The target is a DUF2605 domain-containing protein from Synechococcus elongatus. Its binding site is a largely helical surface, together with a short loop, where aliphatic and aromatic side chains lie among several charged and polar groups.

Target sequence: MTLPELPAQPELLKAILEPLLDDFLFWFDRAEQLLTKESIDFLTPEEQAALCNRLAVATAEVRSTQALFKAMDGSIGIEVAVMKPWHALVTECWQIGARWRREQAQQLPPETSQ

Starting sequence of the 91-residue minibinder: MSEKEEERERLKERLEKLKEALEEVEEEYEKLAKEYREDIEEEKREELSEEEKEEKLERRKETIPRLAFLARFIRYIEVLIIEVKYKLARL

A model of the two together, with the target as the first chain:
């Protein structure tokens, strides 16, 4: 037999999932900060507001998941299908942020007085 | 179909979905890691202005925590795959 016998690993699952849920909140918060502080020229105000609402909903979903995880003493796993929309939202916001920064750099004057 | 046979099929379906998710996140990780490495090599080869060097540094600072996030997500999926394989082996 070459397949190892592995016990249930609740400690390992907890050790990975807990900070992973924090990661989602971190990236949602960074995205909300950008979208709240800056007007994103390639988005309409309506598109920008809709994205902020999606971030608020996802944040609430992750916080609810954290509460359940804590209530179950970390003995549950979360299906990846639940996380896929959160991951897609993080990726979308990364792409928007990267484009915004690139366009800000192109708008800088070639000569600076500072 | 017995309860055991239904559980086996459910676990097999779950395993395939986990493998698909793992591949997707791994591809994203590798794409971002490649961009990071190419950014460094470009800086070494080209005569860049200080503004251009600073812009590349800021991109690299943003990329590192994104790679760390993706790596943790990959690890989580890998643990789930191990658990499903373990359950399948014991049915």
């Amino acid at each position: 037999m070459t397949l190892p016998e592995l016990p249930a690993q609740p400690e390992l699952l907890k050790a990975i999932l807990e900070p992973l849920l924090d990661d989602f909140l971190f990236w949602f918060d960074r995205a909300e900060q950008l979208l709240t502080k800056e007007s994103i020229d390639f988005l309409t105000p309506e598109e920008q507001a809709a994205l902020c609402n999606r971030l608020a909903v996802a944040t609430a979903e992750v916080r609810s998941t954290q509460a359940l995880f804590k209530a179950m003493d970390g003995s549950i796993g979360i299906e990846v299908a639940v996380m896929k929309p959160w991951h897609a939202l993080v990726t979308e916001c990364w792409q928007i942020g990267a484009r915004w920064r690139r366009e800000q750099a192109q708008q800088l004057p070639p000569e600076t007085s500072q | 179909m017995s309860e055991k046979e239904e559980e086996r099929e459910r676990l097999k379906e779950r395993l395939e979905k986990l493998k698909e998710a793992l591949e997707e996140v791994e591809e994203e990780y590798e794409k971002l890691a490649k961009e990071y490495r190419e950014d460094i090599e470009e800086e070494k080869r080209e005569e860049l202005s200080e503004e251009e060097k600073e812009e590349k540094l800021e991109r690299r600072k943003e990329t590192i925590p994104r790679l760390a996030f993706l790596a943790r997500f990959i690890r989580y999926i890998e643990v789930l795959i191990i658990e499903v394989k373990y359950k399948l082996a014991r049915l």

All structures and binding effects described here are computed predictions, and none is an experimental result.

Helix 2 of the starting binder faces the target with residues including F69, R72, F73, Y76 and V79, while helix 1 contributes R14, L18, E24 and E28. Every change is in the binder. Each mutant is made from and compared with the reference, meaning the best design so far.

The first mutant is K17→T + R66→Q. K17, in helix 1, has no lasting target contact, while R66, in helix 2, rests on target W27 and W94 close to the like-charged R101. Predicted binding is stronger, and both changes enter the reference. T17 makes no lasting contact either, and Q66 keeps both tryptophans. Relief of repulsion from target R101 is a plausible reason, although neither change is tested alone.

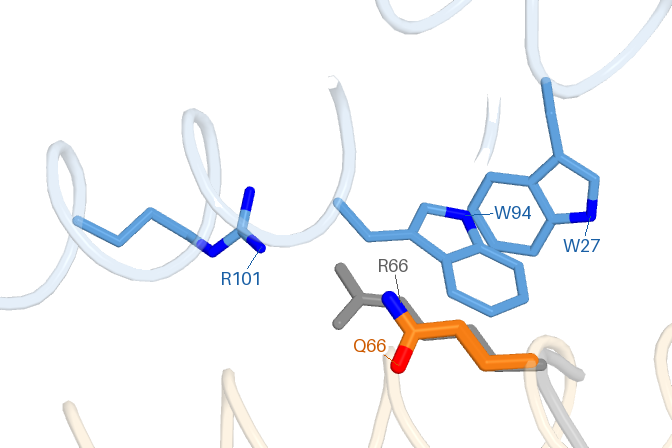
R66→Q with target W27, W94 and R101, showing the old side chain in gray, the new one in orange and target residues in blue. Here and below, any dashes link polar atoms that lie close in one sampled model; a bond that most other predictions lack is treated as absent in the text.

In E28→V + L80→F, the original glutamate hydrogen-bonds to target H87 and T91, and the helix 2 leucine only grazes target L13, I78 and V80. The modelled interaction is about the same, so the reference stands. V28 lies against target T91 and F80 against L13, while binder A21, V25 and L32 gain contacts with target K84, H87 and W94, respectively. Added packing may offset the lost hydrogen bonds.

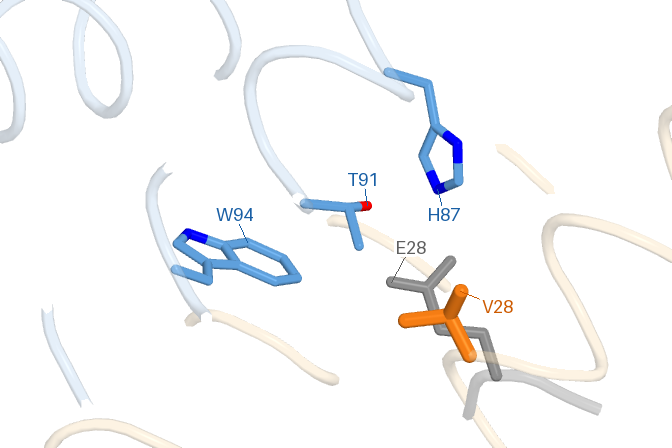
E28→V with target H87, T91 and W94.

E55→Q + I77→L alters two helix 2 residues with marginal contacts, E55 to target R102 and A105 and I77 to target V80. The mutant is level with the reference by the score and is not kept. Q55 has no persistent partner, L77 settles against V80, and binder Y76 loses its packing with target I78. These small shifts seem to leave no net benefit.

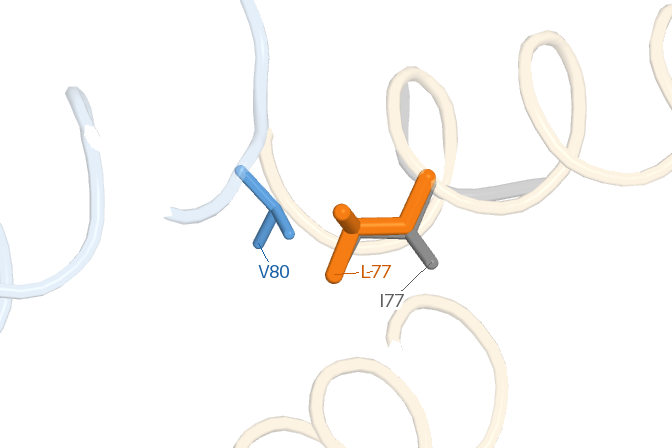
I77→L beside target V80.

E28→N + E83→Q replaces two acids with amides. E28 hydrogen-bonds to target H87 and T91, and E83, in helix 2, just reaches target Q9. Predicted binding is essentially unchanged, as is the choice of reference. N28 preserves both hydrogen bonds and also leans on H87, while Q83 brushes target A8 and L13. Those bonds apparently need no negative charge at binder position 28.

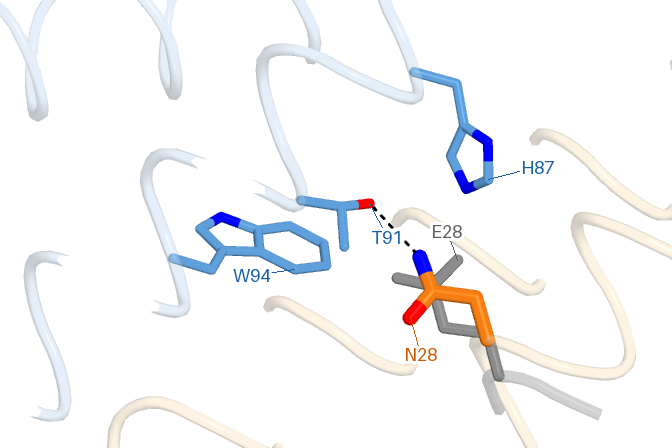
E28→N with target H87, T91 and W94.

Y76→M + K87→R lies within helix 2. Y76 nestles among target L13, I16, L17, L20, I78 and M83 and hydrogen-bonds to the I78 backbone, whereas K87 has no regular partner. The mutant is predicted to bind more weakly and is set aside. M76 keeps the hydrophobic neighbours except I78, losing the hydrogen bond too, and R87 remains unengaged. The likely cost is the tyrosine, which combines a broad ring with a hydroxyl that methionine cannot supply.

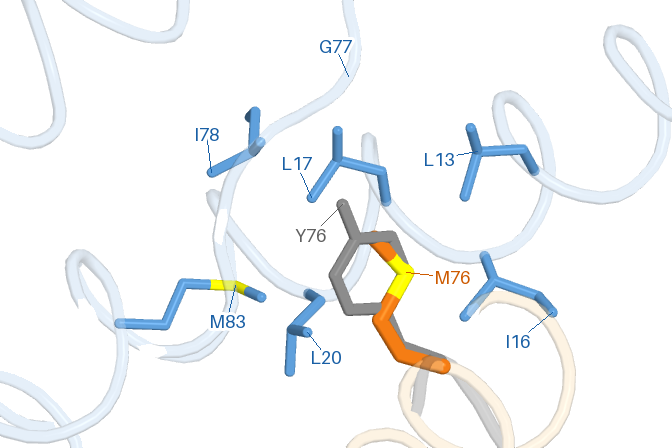
Y76→M among target L13, I16, L17, L20, G77, I78 and M83.

F69→R + R72→Y acts on neighbouring turns of helix 2. F69 contacts target L20, D23, F24, W27 and W94, and R72 lies along target P19 and L20 while forming a salt bridge with D23. This mutant is far inferior by the score and is discarded. It cannot be placed reliably on the target, so its contacts are unknown. A charge in a largely nonpolar pocket and the loss of the salt bridge could both contribute.

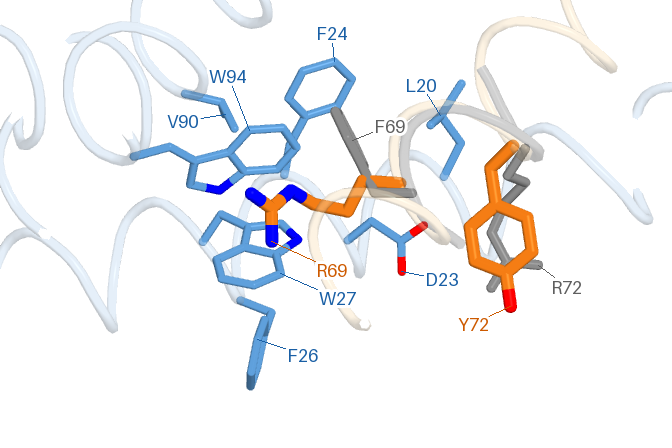
F69→R + R72→Y laid onto the reference pose, with target L20, D23, F24, F26, W27, V90 and W94.

F69→Y + F73→M changes the ring in that same pocket, along with F73, which touches target L20, M83 and H87. The modelled interaction holds roughly steady, and neither change is adopted. Y69 retains the phenylalanine's partners, adds target H87 and V90, and hydrogen-bonds to H87. M73 keeps L20 and H87 but loses M83, and binder E28 loses its bond to target T91. The pocket appears to accept another aromatic ring, with gains and losses perhaps cancelling.

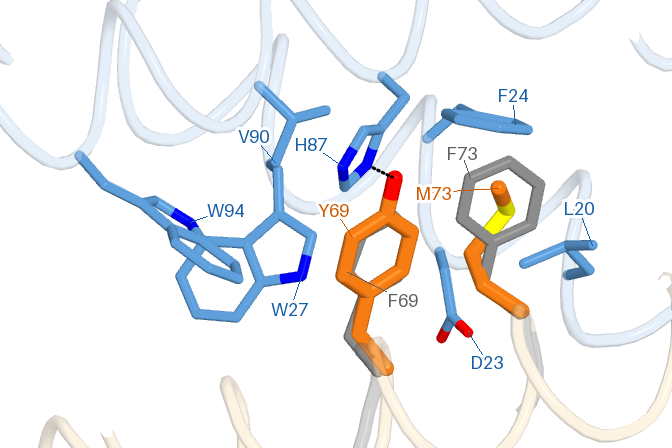
F69→Y + F73→M with target L20, D23, F24, W27, H87, V90 and W94.

Q66→M replaces the glutamine lying against target W27 and W94. The mutant is expected to bind about as well as the reference, which stays. M66 reaches target V90 as well as both tryptophans. Target W94 gains binder L32 but loses binder F69 and L70, suggesting that packing is redistributed more than increased.

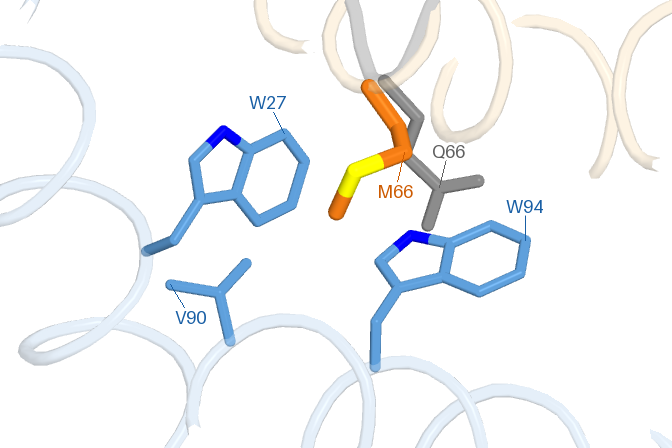
Q66→M with target W27, V90 and W94.

K87→R now appears alone, at a lysine with no consistent target contact. Predicted binding stays about the same, and lysine is retained. The arginine likewise finds no steady partner. This points to Y76→M as the source of the loss when the two changes are combined.

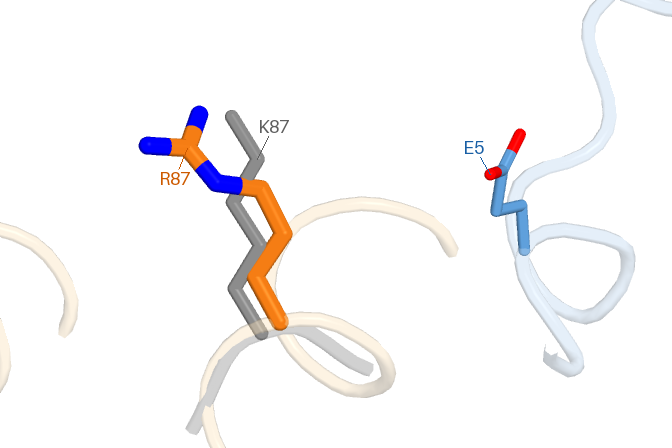
K87→R with target E5.

Y76→R + L80→P replaces the tyrosine that joins the target's aliphatic patch to its I78 backbone, and the leucine that skims target L13, I78 and V80. The modelled interaction gets much weaker, and the mutant is dropped. R76 keeps the backbone hydrogen bond and target L13, L17, L20 and M83, but no longer packs with I16 or I78. P80 only grazes V80, and binder E28 loses its bond to target T91. A charge among nonpolar groups, a proline straining helix 2, or both may be responsible.

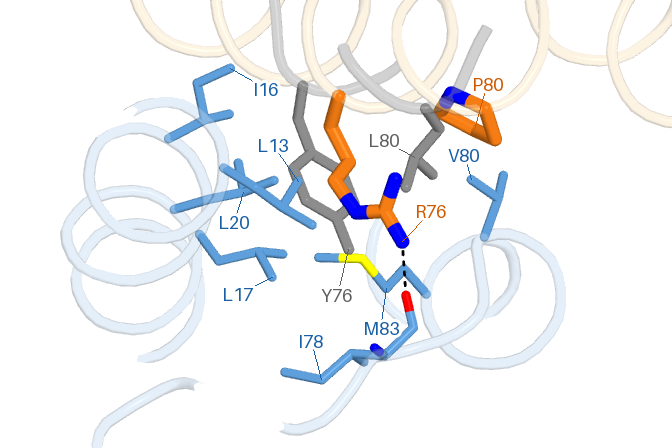
Y76→R + L80→P with target L13, I16, L17, L20, I78, V80 and M83.

F69→V puts a small branched side chain in place of the ring enclosed by target L20, D23, F24, W27 and W94. The mutant is expected to be a much weaker binder, so phenylalanine stays. V69 reaches only D23 and W94. Binder Y76 also loses target L20, and binder E28 its bond to target T91. Hydrophobic character alone seems insufficient here, probably because valine leaves much of the pocket empty.

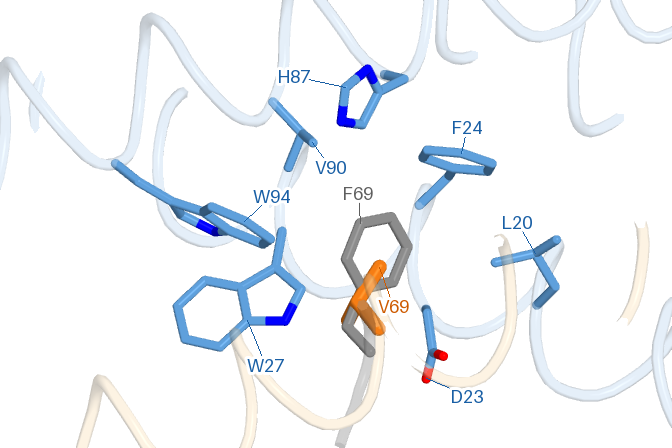
F69→V with target L20, D23, F24, W27, H87, V90 and W94.

E62→Y concerns a helix 2 glutamate that forms salt bridges with target R30 and R101. By the score the two designs are comparable, and the reference is kept. Y62 rests against R101 with neither salt bridge, and binder Y76 loses its packing with target I78. Contact between the ring and the arginine may compensate for the missing charge pairs.

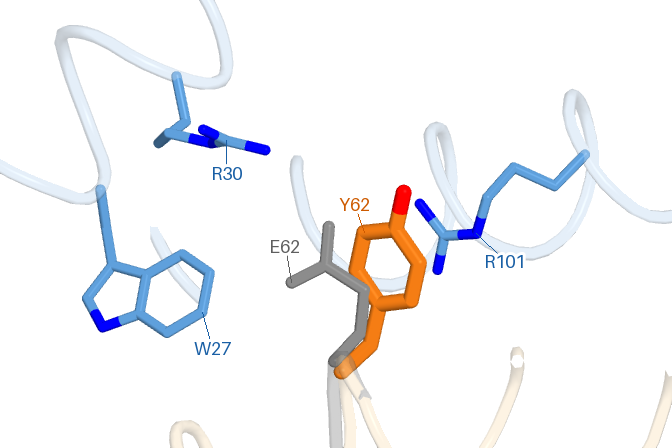
E62→Y with target W27, R30 and R101.

E51→K reverses the charge of a helix 2 residue in faint contact with target A105 and Q107. There is little difference in predicted binding, and the change is not carried forward. K51 lies against A105 and hydrogen-bonds to the Q107 backbone. Such peripheral contacts may add little because water competes for the same groups.

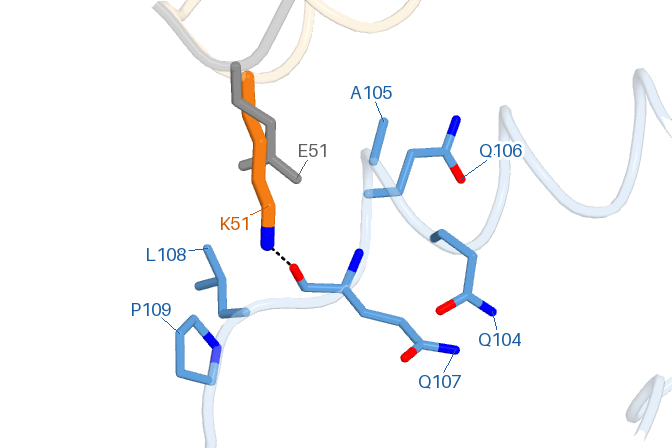
E51→K beside the target segment from Q104 to P109.

P65→F replaces a helix 2 proline that sits against target W27. The mutant is predicted to bind about as tightly, leaving the reference in place. F65 also contacts W27, as binder E62 now does. The larger ring finds no additional partner, which may explain the even result.

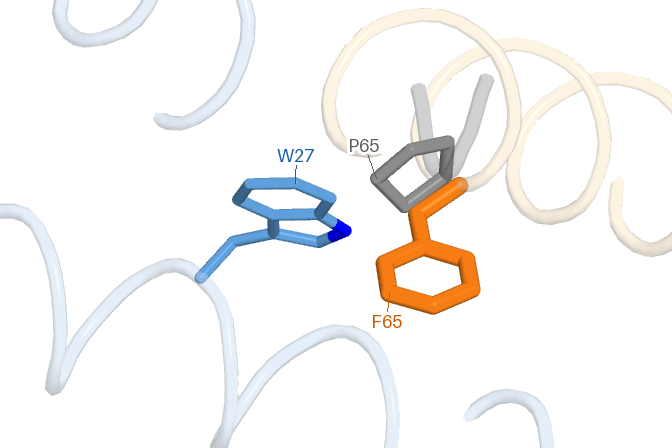
P65→F beside target W27.

R72→Y + V79→W introduces two aromatic residues into helix 2. R72 contacts target P19 and L20 and pairs with D23, while V79 meets target L12 and L13. Predicted binding is much weaker, and the mutant is rejected. No dependable arrangement of the complex emerges from which to read contacts. Both mutants containing R72→Y behave this way, which suggests that the arginine matters, but that change is never isolated and the bulky tryptophan could also interfere.

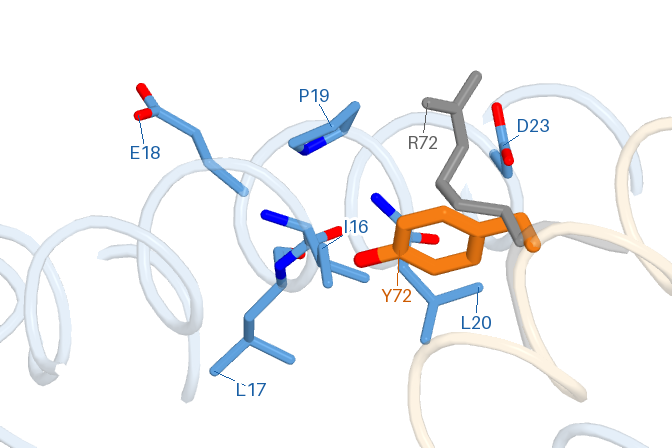
R72→Y laid onto the reference pose, with target I16, L17, E18, P19, L20 and D23.

F73→S exchanges the ring touching target L20, M83 and H87 for a small polar group. The modelled interaction is of similar strength, and the reference remains. S73 hydrogen-bonds to H87, binder V25 and F69 also gain contact with that histidine, and F69 reaches target V90, although binder E28 loses its bond to target T91. The new bond and the neighbours may together make up for the missing ring.

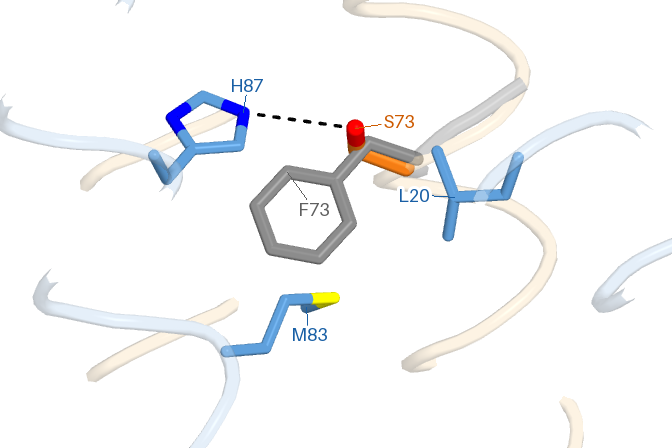
F73→S with target L20, M83 and H87.

E28→D shortens the helix 1 acid that hydrogen-bonds to target H87 and T91. The mutant is neither clearly superior nor inferior by the score and is not adopted. D28 bonds only to H87. Binder V25 and L32 gain target H87 and W94, respectively, while binder Y76 loses its packing with target I78. As with valine at this position, the bond to T91 appears dispensable.

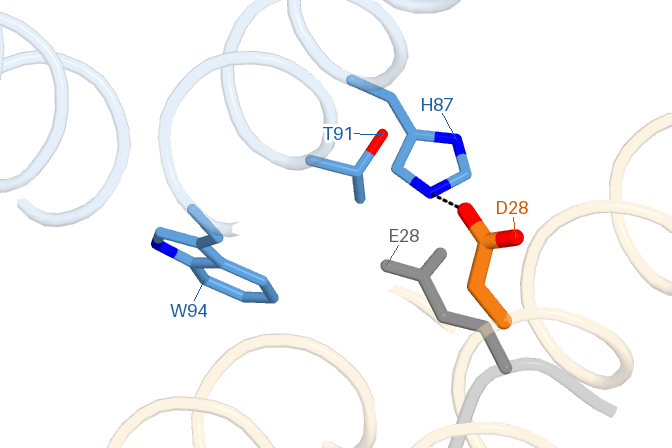
E28→D with target H87, T91 and W94.

E51→G removes the side chain that lightly brushes target A105 and Q107. Expected binding is much the same, so glutamate is retained. G51 has no lasting contact, binder Y86 gains target P4, and binder Y76 loses its packing with target I78. Together with the lysine mutant, this suggests that position 51 contributes little.

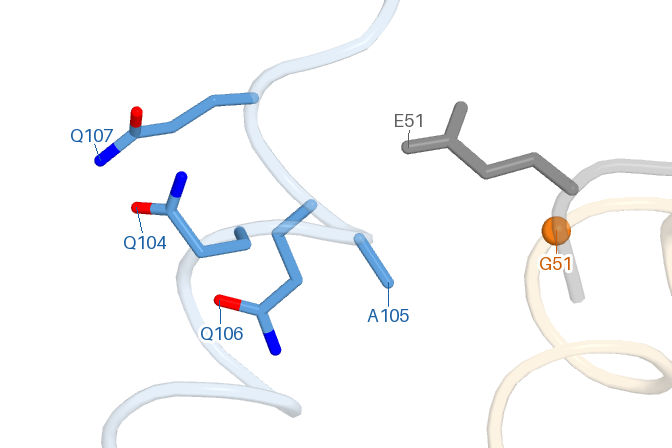
E51→G with target Q104, A105, Q106 and Q107.

L18→A trims a helix 1 leucine that rests on target V80. The mutant is predicted to bind more tightly and becomes the reference. A18 scarcely reaches V80, but packing appears between binder R14 and target E79, binder V79 and target I16, and binder L80 and target L13. Binder Y76 loses its packing with target I78. The alanine's own contact does not explain the gain, though a smaller side chain may let the helices settle more favorably on the target.

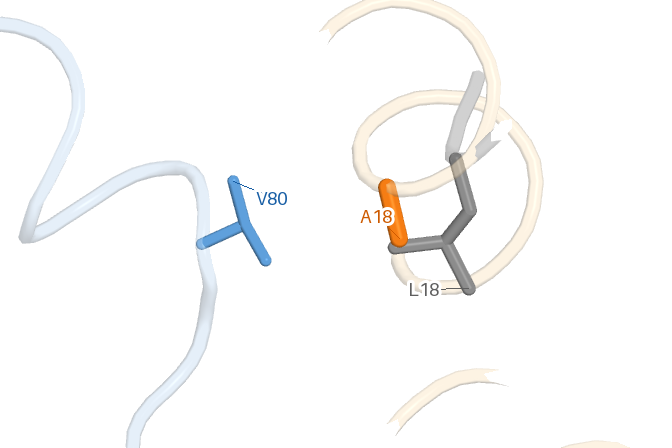
L18→A beside target V80.

The best design overall is K17→T + L18→A + R66→Q. It is expected to be a stronger binder than the starting design, and its interface is modelled with confidence.

Final sequence: MSEKEEERERLKERLETAKEALEEVEEEYEKLAKEYREDIEEEKREELSEEEKEEKLERRKETIPQLAFLARFIRYIEVLIIEVKYKLARL

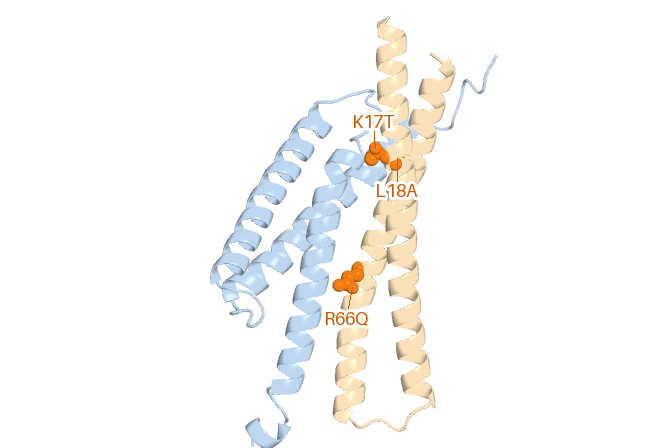
The final complex, with the target in pale blue, the binder in pale orange and side chains that differ from the start as orange spheres.

The predictions favor a binder whose helix 2 covers the target's nonpolar surface, with large aromatic side chains at positions 69 and 76. Binder position 69 suits phenylalanine in the pocket of target L20, F24, W27 and W94, and tyrosine is tolerated in the pairing tried. Position 76 suits tyrosine, which covers target L13, I16, L17, L20 and M83 while hydrogen-bonding to the I78 backbone. Arginine at 72, paired with target D23, and a compact hydrophobic residue at 79, against target L12, L13 and I16, also seem worth keeping, although that evidence comes from combined changes.

Around this core, the predictions favor a small residue at binder position 18, opposite target V80, and probably an uncharged one at 66, near target R101. Binder positions 28, 51, 62, 65, 73 and 87 accept the alternatives tried without clear gain, even where new contacts form. The predictions argue against a small side chain at 69 and against losing the tyrosine at 76. With less certainty about each individual change, they also discourage positive charge at 69 or 76, bulky aromatic residues at 72 and 79, and proline at 80.